# Swaps in a minibinder against a bacterial toxin-antitoxin repressor

The target is the cytotoxic translational repressor of a bacterial toxin-antitoxin stability system.

Target sequence: MTARVLLDLNLPAFQDDLLALEVTQIRLILKTLRKVRALDWAAVYRDPGLKWEQIKGEPGLFTIRLSRACRALVVREGDAMRFVAVHADHDQTYGRK

Starting binder: MPVVRSEEEAREVLRLFIELAREARGTLESFVYLLRRFKERNIGPDFDKVFEEALRELAEVFRER

The two are predicted to dock like this:
Amino acid sequence: MTARVLLDLNLPAFQDDLLALEVTQIRLILKTLRKVRALDWAAVYRDPGLKWEQIKGEPGLFTIRLSRACRALVVREGDAMRFVAVHADHDQTYGRK
Amino acid sequence: MPVVRSEEEAREVLRLFIELAREARGTLESFVYLLRRFKERNIGPDFDKVFEEALRELAEVFRER
Repeated sequence: MTARVLLDLNLPAFQDDLLALEVTQIRLILKTLRKVRALDWAAVYRDPGLKWEQIKGEPGLFTIRLSRACRALVVREGDAMRFVAVHADHDQTYGRK
Repeated sequence: MPVVRSEEEAREVLRLFIELAREARGTLESFVYLLRRFKERNIGPDFDKVFEEALRELAEVFRER
């Protein structure tokens, strides 16, 4: 599986999440998305910094790390990585607090 | 994000969104919606010139495809 990753940022809910983030996080996200766009899917799966992980109990739904503080929920649709949500984590781990 | 207080900050955020559009598959309409929501929520009418310039640049991104 060597297809190049295509990014899909079009979902309104994801865009609303972006608008809630600080500019510094949007800058970091852009840097990571440029990296991801240059990868094929095999490279995404094995990149230790991206932390590509399936959400337990949710087939087809994954998390990807976009910065130290931000994680996104994504699905893979063909060769597209479709962004469903993004959150800044002010506490450690995925917990909201 | 907090309300943007300067033309320079507004231009920076709009430029970041245009750069996101360069990296992604999608439609012009989707990214126009993002820019409009940013303007409504964060910069208001005081920066209409900056916003219109950003819309033109965004349209150029999609014309080049």

All structures and binding outcomes here were predicted by computer from a modelled interface, not measured.

## Phe17Ile and Arg37Gln

Binder Phe17, in helix 1, rested against target Leu19 and Ile26, while binder Arg37, in helix 2, formed a salt bridge with target Asp16. Predicted affinity decreased sharply. The binder shifted, Ile17 met target Leu30 instead, and neutral Gln37 could not keep the bridge. Either swap could have been responsible.

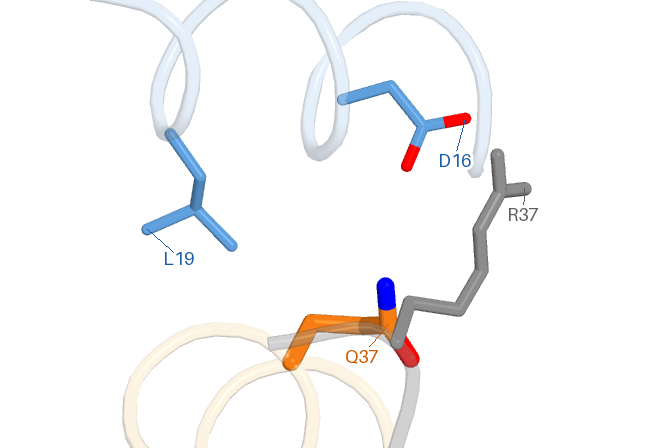
Arg37Gln near target Asp16 and Leu19, with the old side chain gray, the new one orange and target residues blue. Here and below, any dashes link polar atoms that lie close in one sampled model; the discussion ignores those that don't recur across predictions.

## Met1Ala and Leu34His

The binder's terminal Met1 made backbone hydrogen bonds to target Leu19 and Ala20; its Leu34, in helix 2, touched target Gln15 and Leu19. Predicted binding was greatly reduced. No reliable placement emerged, so contacts could not explain the result, although both swaps removed hydrophobic surface.

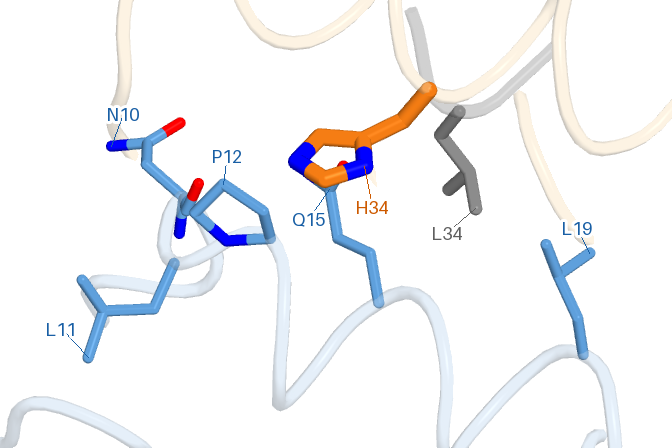
Leu34His, overlaid on the earlier pose, near target Gln15 and Leu19.

## Leu16Val and Phe38Met

Binder Leu16, in helix 1, lay against target Ile26 and Arg27, and Phe38, in helix 2, against target Leu19. This mutant was far inferior by the score. Val16 contacted target Leu30 and Arg34, while Met38 retained Leu19. The altered side chains may have filled this hydrophobic surface less well.

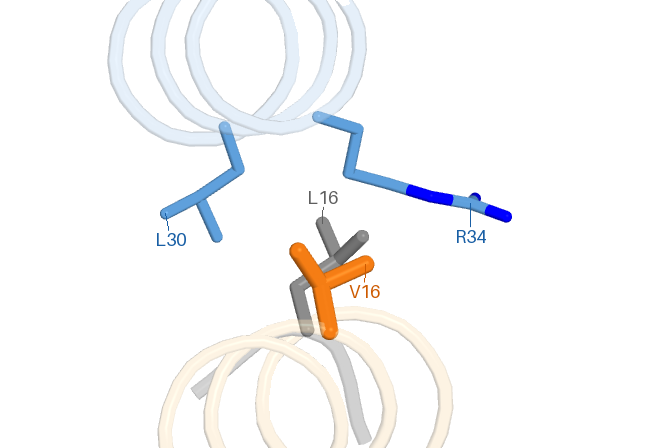
Leu16Val near target Leu30 and Arg34, with the old binder superimposed.

## Leu16Tyr and Thr27Gln

Leu16 was swapped along with Thr27, a binder loop residue that grazed target Asn10. The pair was predicted to weaken binding substantially. Gln27 remained marginal, and Tyr16 exchanged target Ile26 for Leu30, suggesting that the larger ring fitted poorly.

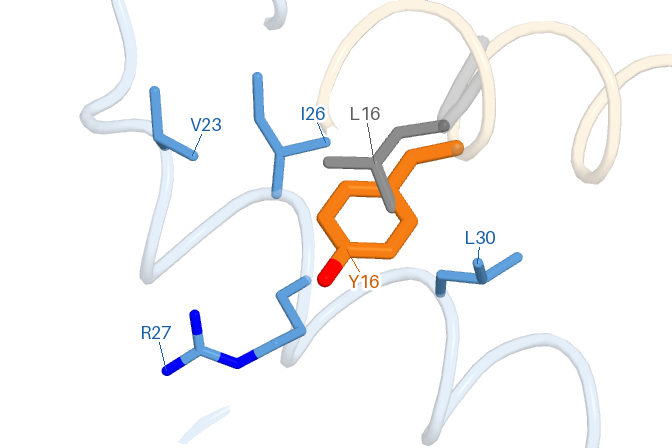
Leu16Tyr beside target Ile26, Arg27 and Leu30.

## Ser30Arg and Arg37Gln

In binder helix 2, Ser30 hydrogen-bonded to target Asn10 and Arg37 paired with target Asp16. Predicted binding was essentially unchanged, so the incumbent stayed. Arg30 bonded to the target's Asn10 backbone and Gln15 and reached Pro12, perhaps offsetting the lost salt bridge.

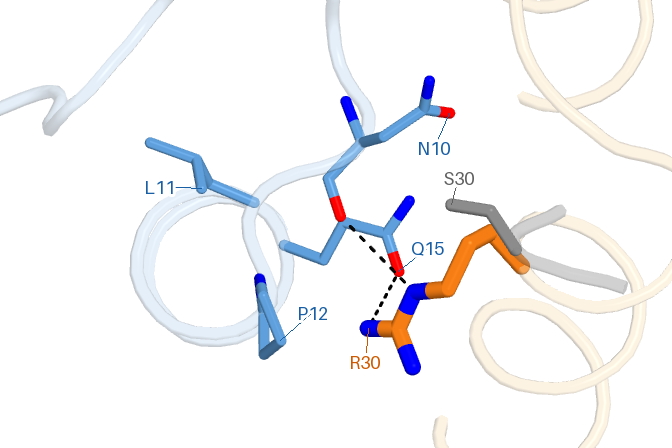
Ser30Arg near target Asn10, Pro12 and Gln15.

## Glu23Gln and Ala24Gly

Binder Glu23, ending helix 1, formed salt bridges with target Arg34 and Arg37; Ala24, in the following loop, nestled against target Leu7 and Leu9. The swaps were expected to reduce affinity markedly. Both new residues hardly reached the target. Lost charge, a lost methyl group or glycine's flexibility could each have contributed.

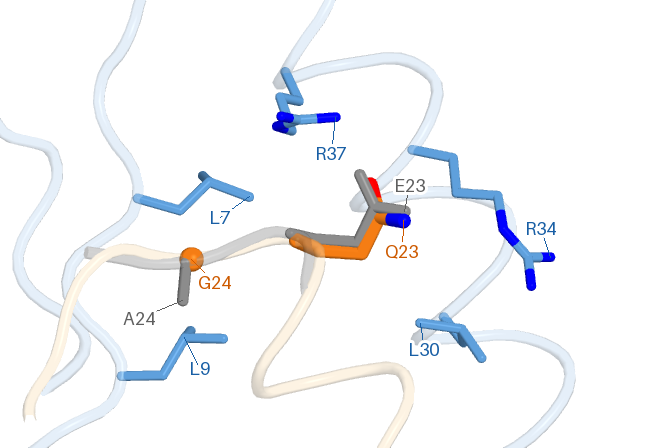
Glu23Gln and Ala24Gly near target Leu7, Leu9, Arg34 and Arg37.

## Leu16Asn and Phe17Gln

These neighbours in binder helix 1 together covered target Leu19, Ile26 and Arg27. Predicted affinity decreased steeply, and the model found no dependable pose. Polar amides were probably poor partners for this largely nonpolar patch.

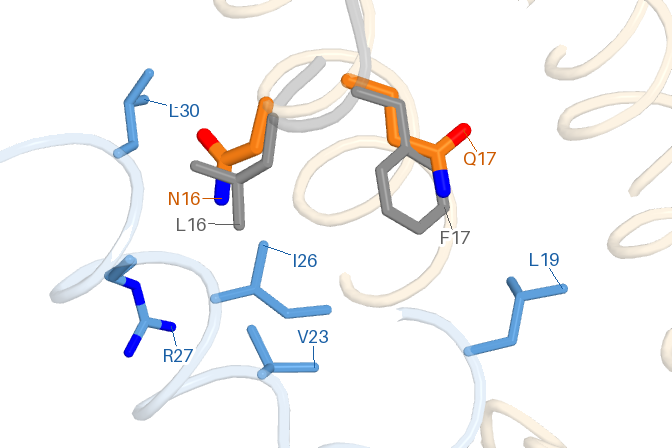
Leu16Asn and Phe17Gln, overlaid on the earlier pose, near target Leu19, Ile26 and Arg27.

## Ile43Gly and Leu58Phe

Neither Ile43, in a binder loop, nor Leu58, in helix 3, consistently touched the target. The mutant was inferior by the score. Both positions remained out of contact, and binder Tyr33 gained a hydrogen bond to target Asp16, so the contacts did not explain the decline.

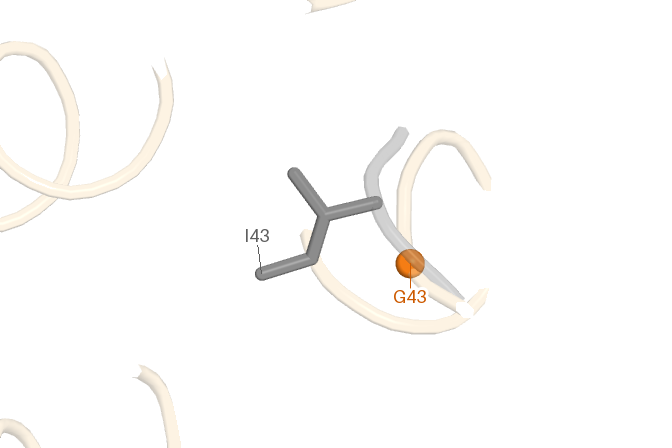
Ile43Gly, with no target residue close enough to draw.

## Leu16Tyr and Leu20Ile

Along binder helix 1, Leu16 touched target Ile26 and Arg27, and Leu20 touched target Leu9 and Leu30. Predicted binding was strongly reduced. Ile20 kept its partners and added target Leu33, but Tyr16 again lost Ile26. Its recurrence made tyrosine the likelier cause, though it was never tested alone.

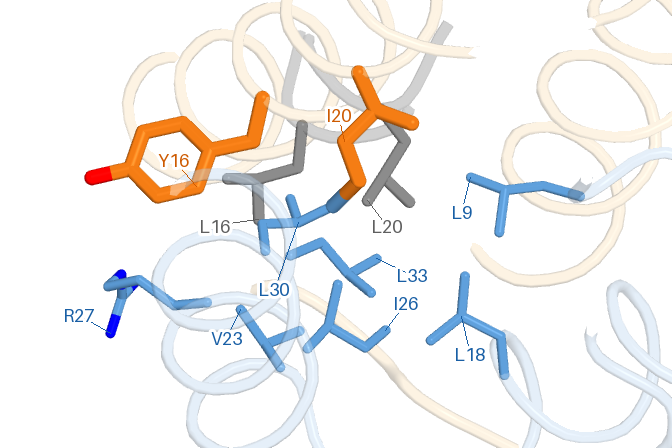
Leu20Ile and Leu16Tyr near target Leu9, Ile26, Leu30 and Leu33.

## Val13Ile and Glu23Tyr

Binder Val13, in helix 1, contacted target Val23, while Glu23 bridged to target Arg34 and Arg37. Predicted affinity increased, and this mutant became the incumbent.

The binder shifted: Ile13 lay against target Arg27, and Tyr23 against target Arg37. Binder Glu9 and Glu12 gained salt bridges to target Arg27 and Lys31, respectively, while Met1 lost its backbone bonds. The new seating plausibly outweighed the loss of Glu23's bridges, but neither swap could be credited alone.

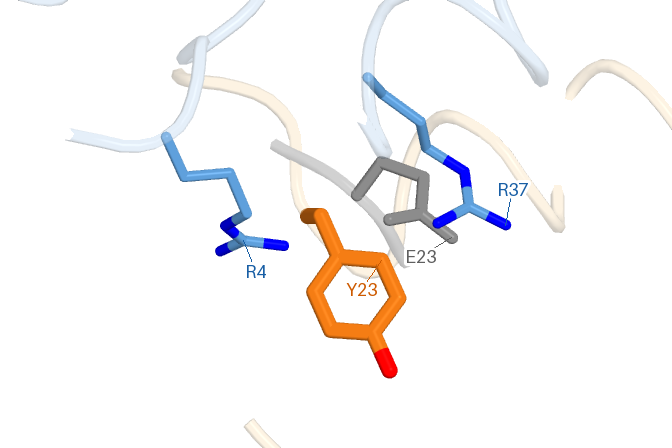
Glu23Tyr near target Arg4 and Arg37, with the old binder superimposed.

## Leu16Gln and Ser30Tyr

Binder Leu16 now lay across target Leu30, Lys31 and Arg34, and Ser30 still bonded to target Asn10. These swaps were predicted to weaken binding greatly. Gln16 hydrogen-bonded to Arg34 but left Lys31, and Tyr30 touched Asn10 without bonding. The new polar contact apparently could not repay those losses.

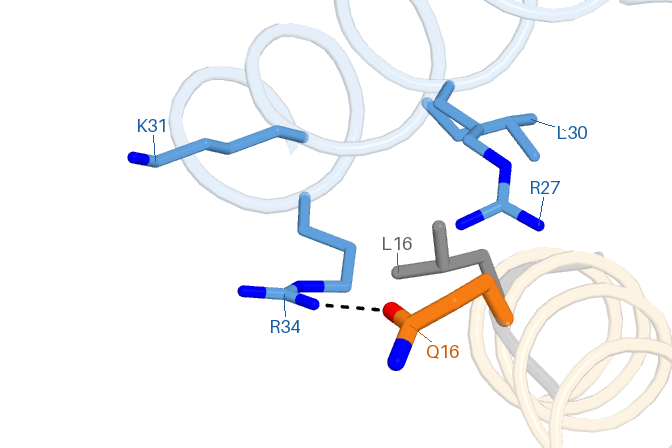
Leu16Gln beside target Leu30, Lys31 and Arg34.

## Tyr23Glu and Asn42Tyr

Binder Tyr23 leaned on target Arg37, and Asn42, in helix 2, hydrogen-bonded to the backbone of target Leu19. The mutant was superior by the score and became the incumbent, retaining Ile13.

The restored Glu23 bridged to target Arg4 and Arg37. Tyr42 bonded to the target backbone at Leu19 and Leu21 and covered Leu19, Val23 and Ile26; binder Phe38 also gained the latter pair. Tyrosine likely suited this site by combining a hydrophobic ring with a hydroxyl, although Glu23 may have shared the credit.

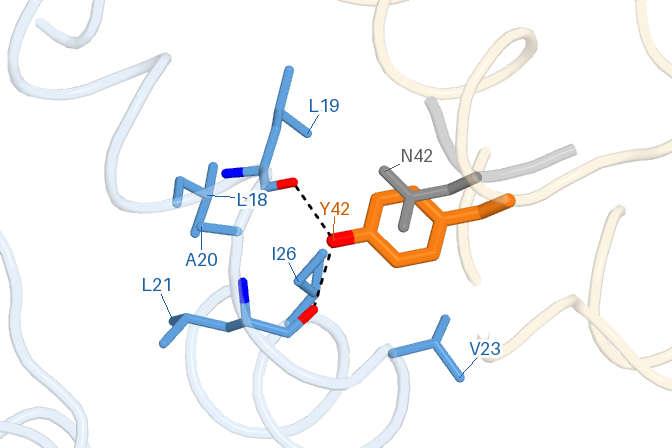
Asn42Tyr near target Leu19, Leu21, Val23 and Ile26.

## Glu9Ser and Glu12Asp

In binder helix 1, Glu9 paired with target Arg27 and Glu12 with target Lys31. Predicted affinity hardly moved, and the incumbent was kept. Both shorter side chains lost their bridges, suggesting that these pairings contributed little.

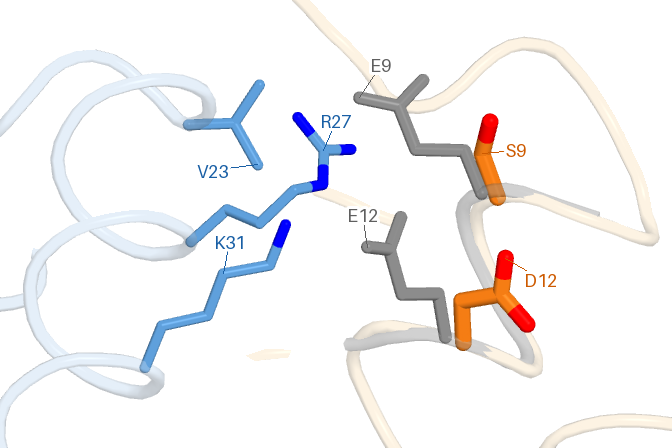
Glu9Ser and Glu12Asp near target Arg27 and Lys31.

## Phe38Leu and Tyr42Trp

Binder Phe38 and Tyr42 shared the target patch of Leu19, Val23 and Ile26. Replacing them was expected to reduce affinity severely. Leu38 kept only Leu19, and Trp42 made no lasting contact, perhaps because the indole was too bulky.

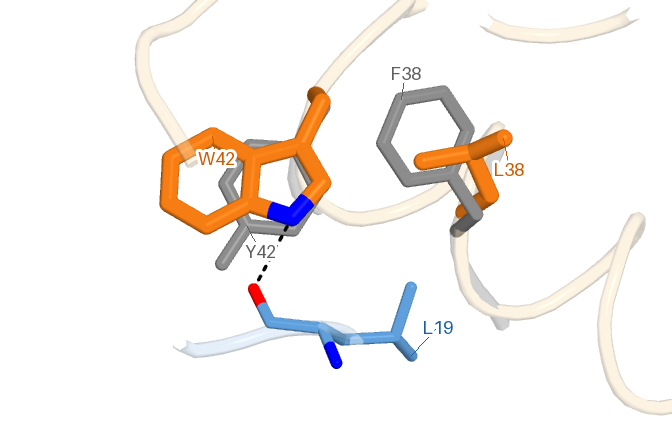
Phe38Leu and Tyr42Trp near target Leu19, with the old binder superimposed.

## Phe38Leu and Tyr42Leu

The same binder rings over target Leu19, Val23 and Ile26 both became leucine. Predicted binding was reduced, though less drastically. Leu38 only brushed Leu19; Leu42 kept Val23 and Ile26 but could not bond to the backbone. With Leu38 common to both mutants, leucine seemed better tolerated than tryptophan at 42.

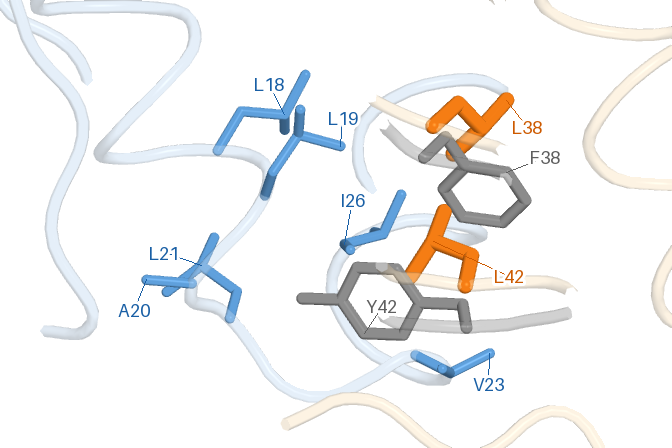
Phe38Leu and Tyr42Leu near target Leu19, Val23 and Ile26.

## Phe31Thr and Phe38Met

In binder helix 2, Phe31 skimmed target Asn10, while Phe38 covered the Leu19 patch. The result was far inferior by the score. Met38 lost target Val23 and Ile26, and Thr31 had no stable partner. Poorer coverage was a plausible cause, as was disturbed packing within the binder.

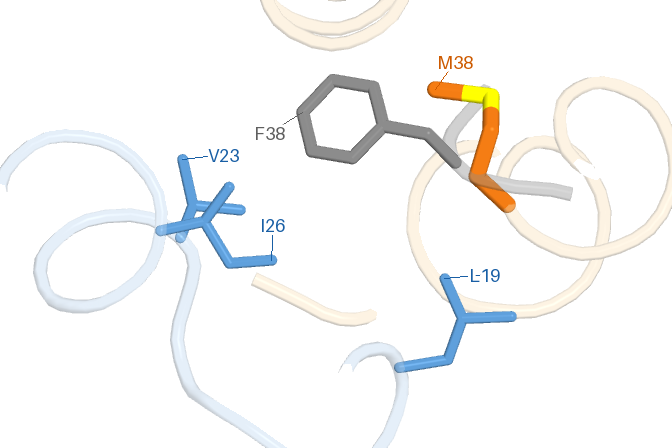
Phe38Met near target Leu19, Val23 and Ile26.

## Phe17Met and Arg25Glu

Binder Phe17 now touched target Leu30. Binder Arg25, in the loop, bridged to target Asp8 and Glu77 despite nearby Arg82, and made a backbone bond with Leu7. Predicted affinity decreased heavily. The pose changed, and Met17 moved to target Leu18 and Ile26. Glu25 kept the backbone bond but lost both bridges, so charge reversal probably contributed.

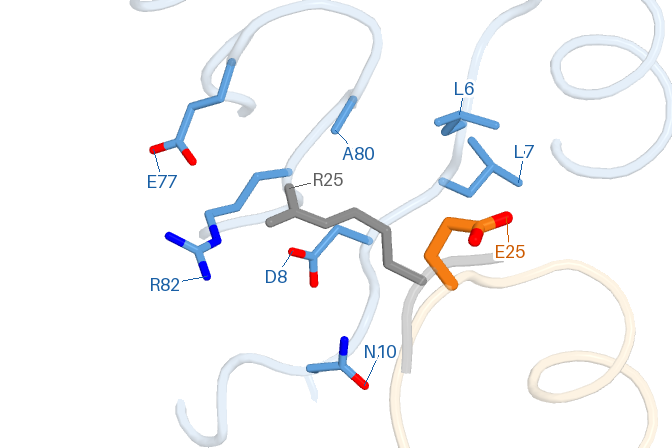
Arg25Glu near target Leu7, Asp8, Glu77 and Arg82.

## Glu9His and Phe38Trp

Binder Glu9 paired with target Arg27, and Phe38 spanned target Leu19, Val23 and Ile26. The swaps were predicted to weaken binding. The binder shifted, His9 lost the bridge, and Trp38 held only Leu19. Since losing that bridge had been tolerated earlier, the oversized ring was the stronger suspect.

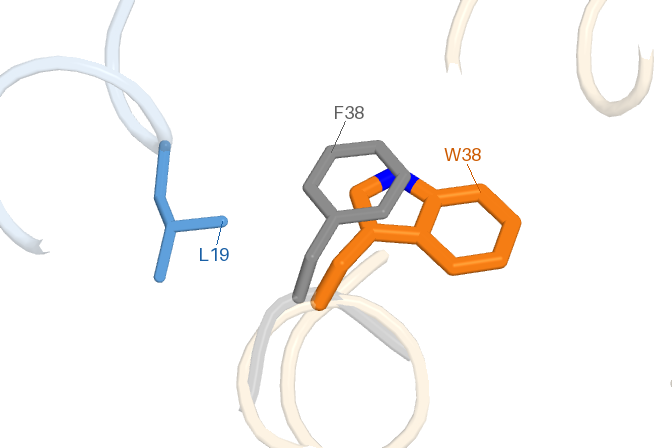
Phe38Trp near target Leu19, with the old binder superimposed.

## What the predictions favor

The best design was the incumbent from Tyr23Glu and Asn42Tyr, which differed from the start only by Val13Ile and Asn42Tyr. Its predicted binding was greatly improved over the start, with a confidently modelled interface.

Final binder: MPVVRSEEEAREILRLFIELAREARGTLESFVYLLRRFKERYIGPDFDKVFEEALRELAEVFRER

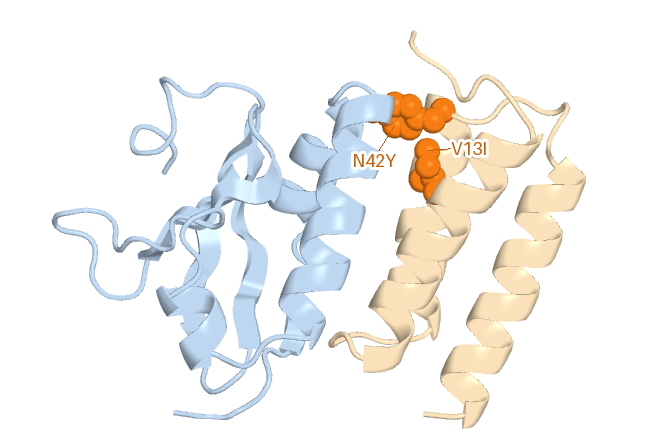
The final complex, with the target pale blue, the binder pale orange and side chains that differ from the start as orange spheres.

Because swaps came in pairs, preferences at single positions remained inferences. The predictions favored a hydrophobic face on binder helix 1, with Leu16, Phe17 and Leu20 around target Leu30 and Ile13 against target Arg27. On helix 2, they favored Phe38 and Tyr42 over target Leu19, Val23 and Ile26, with the tyrosine also bonding to the backbone. Between the helices, they favored small, nonpolar Ala24 against target Leu7 and positive Arg25 facing target Asp8 and Glu77. Binder Glu23 complemented target Arg4 and Arg37, although tyrosine was also accommodated there, and the salt bridges from binder positions 9 and 12 appeared dispensable.

The predictions argued against polar, smaller or bulkier replacements for binder Leu16, abandoning phenylalanine at 17 or 38, tryptophan at 42, and a negative charge at 25.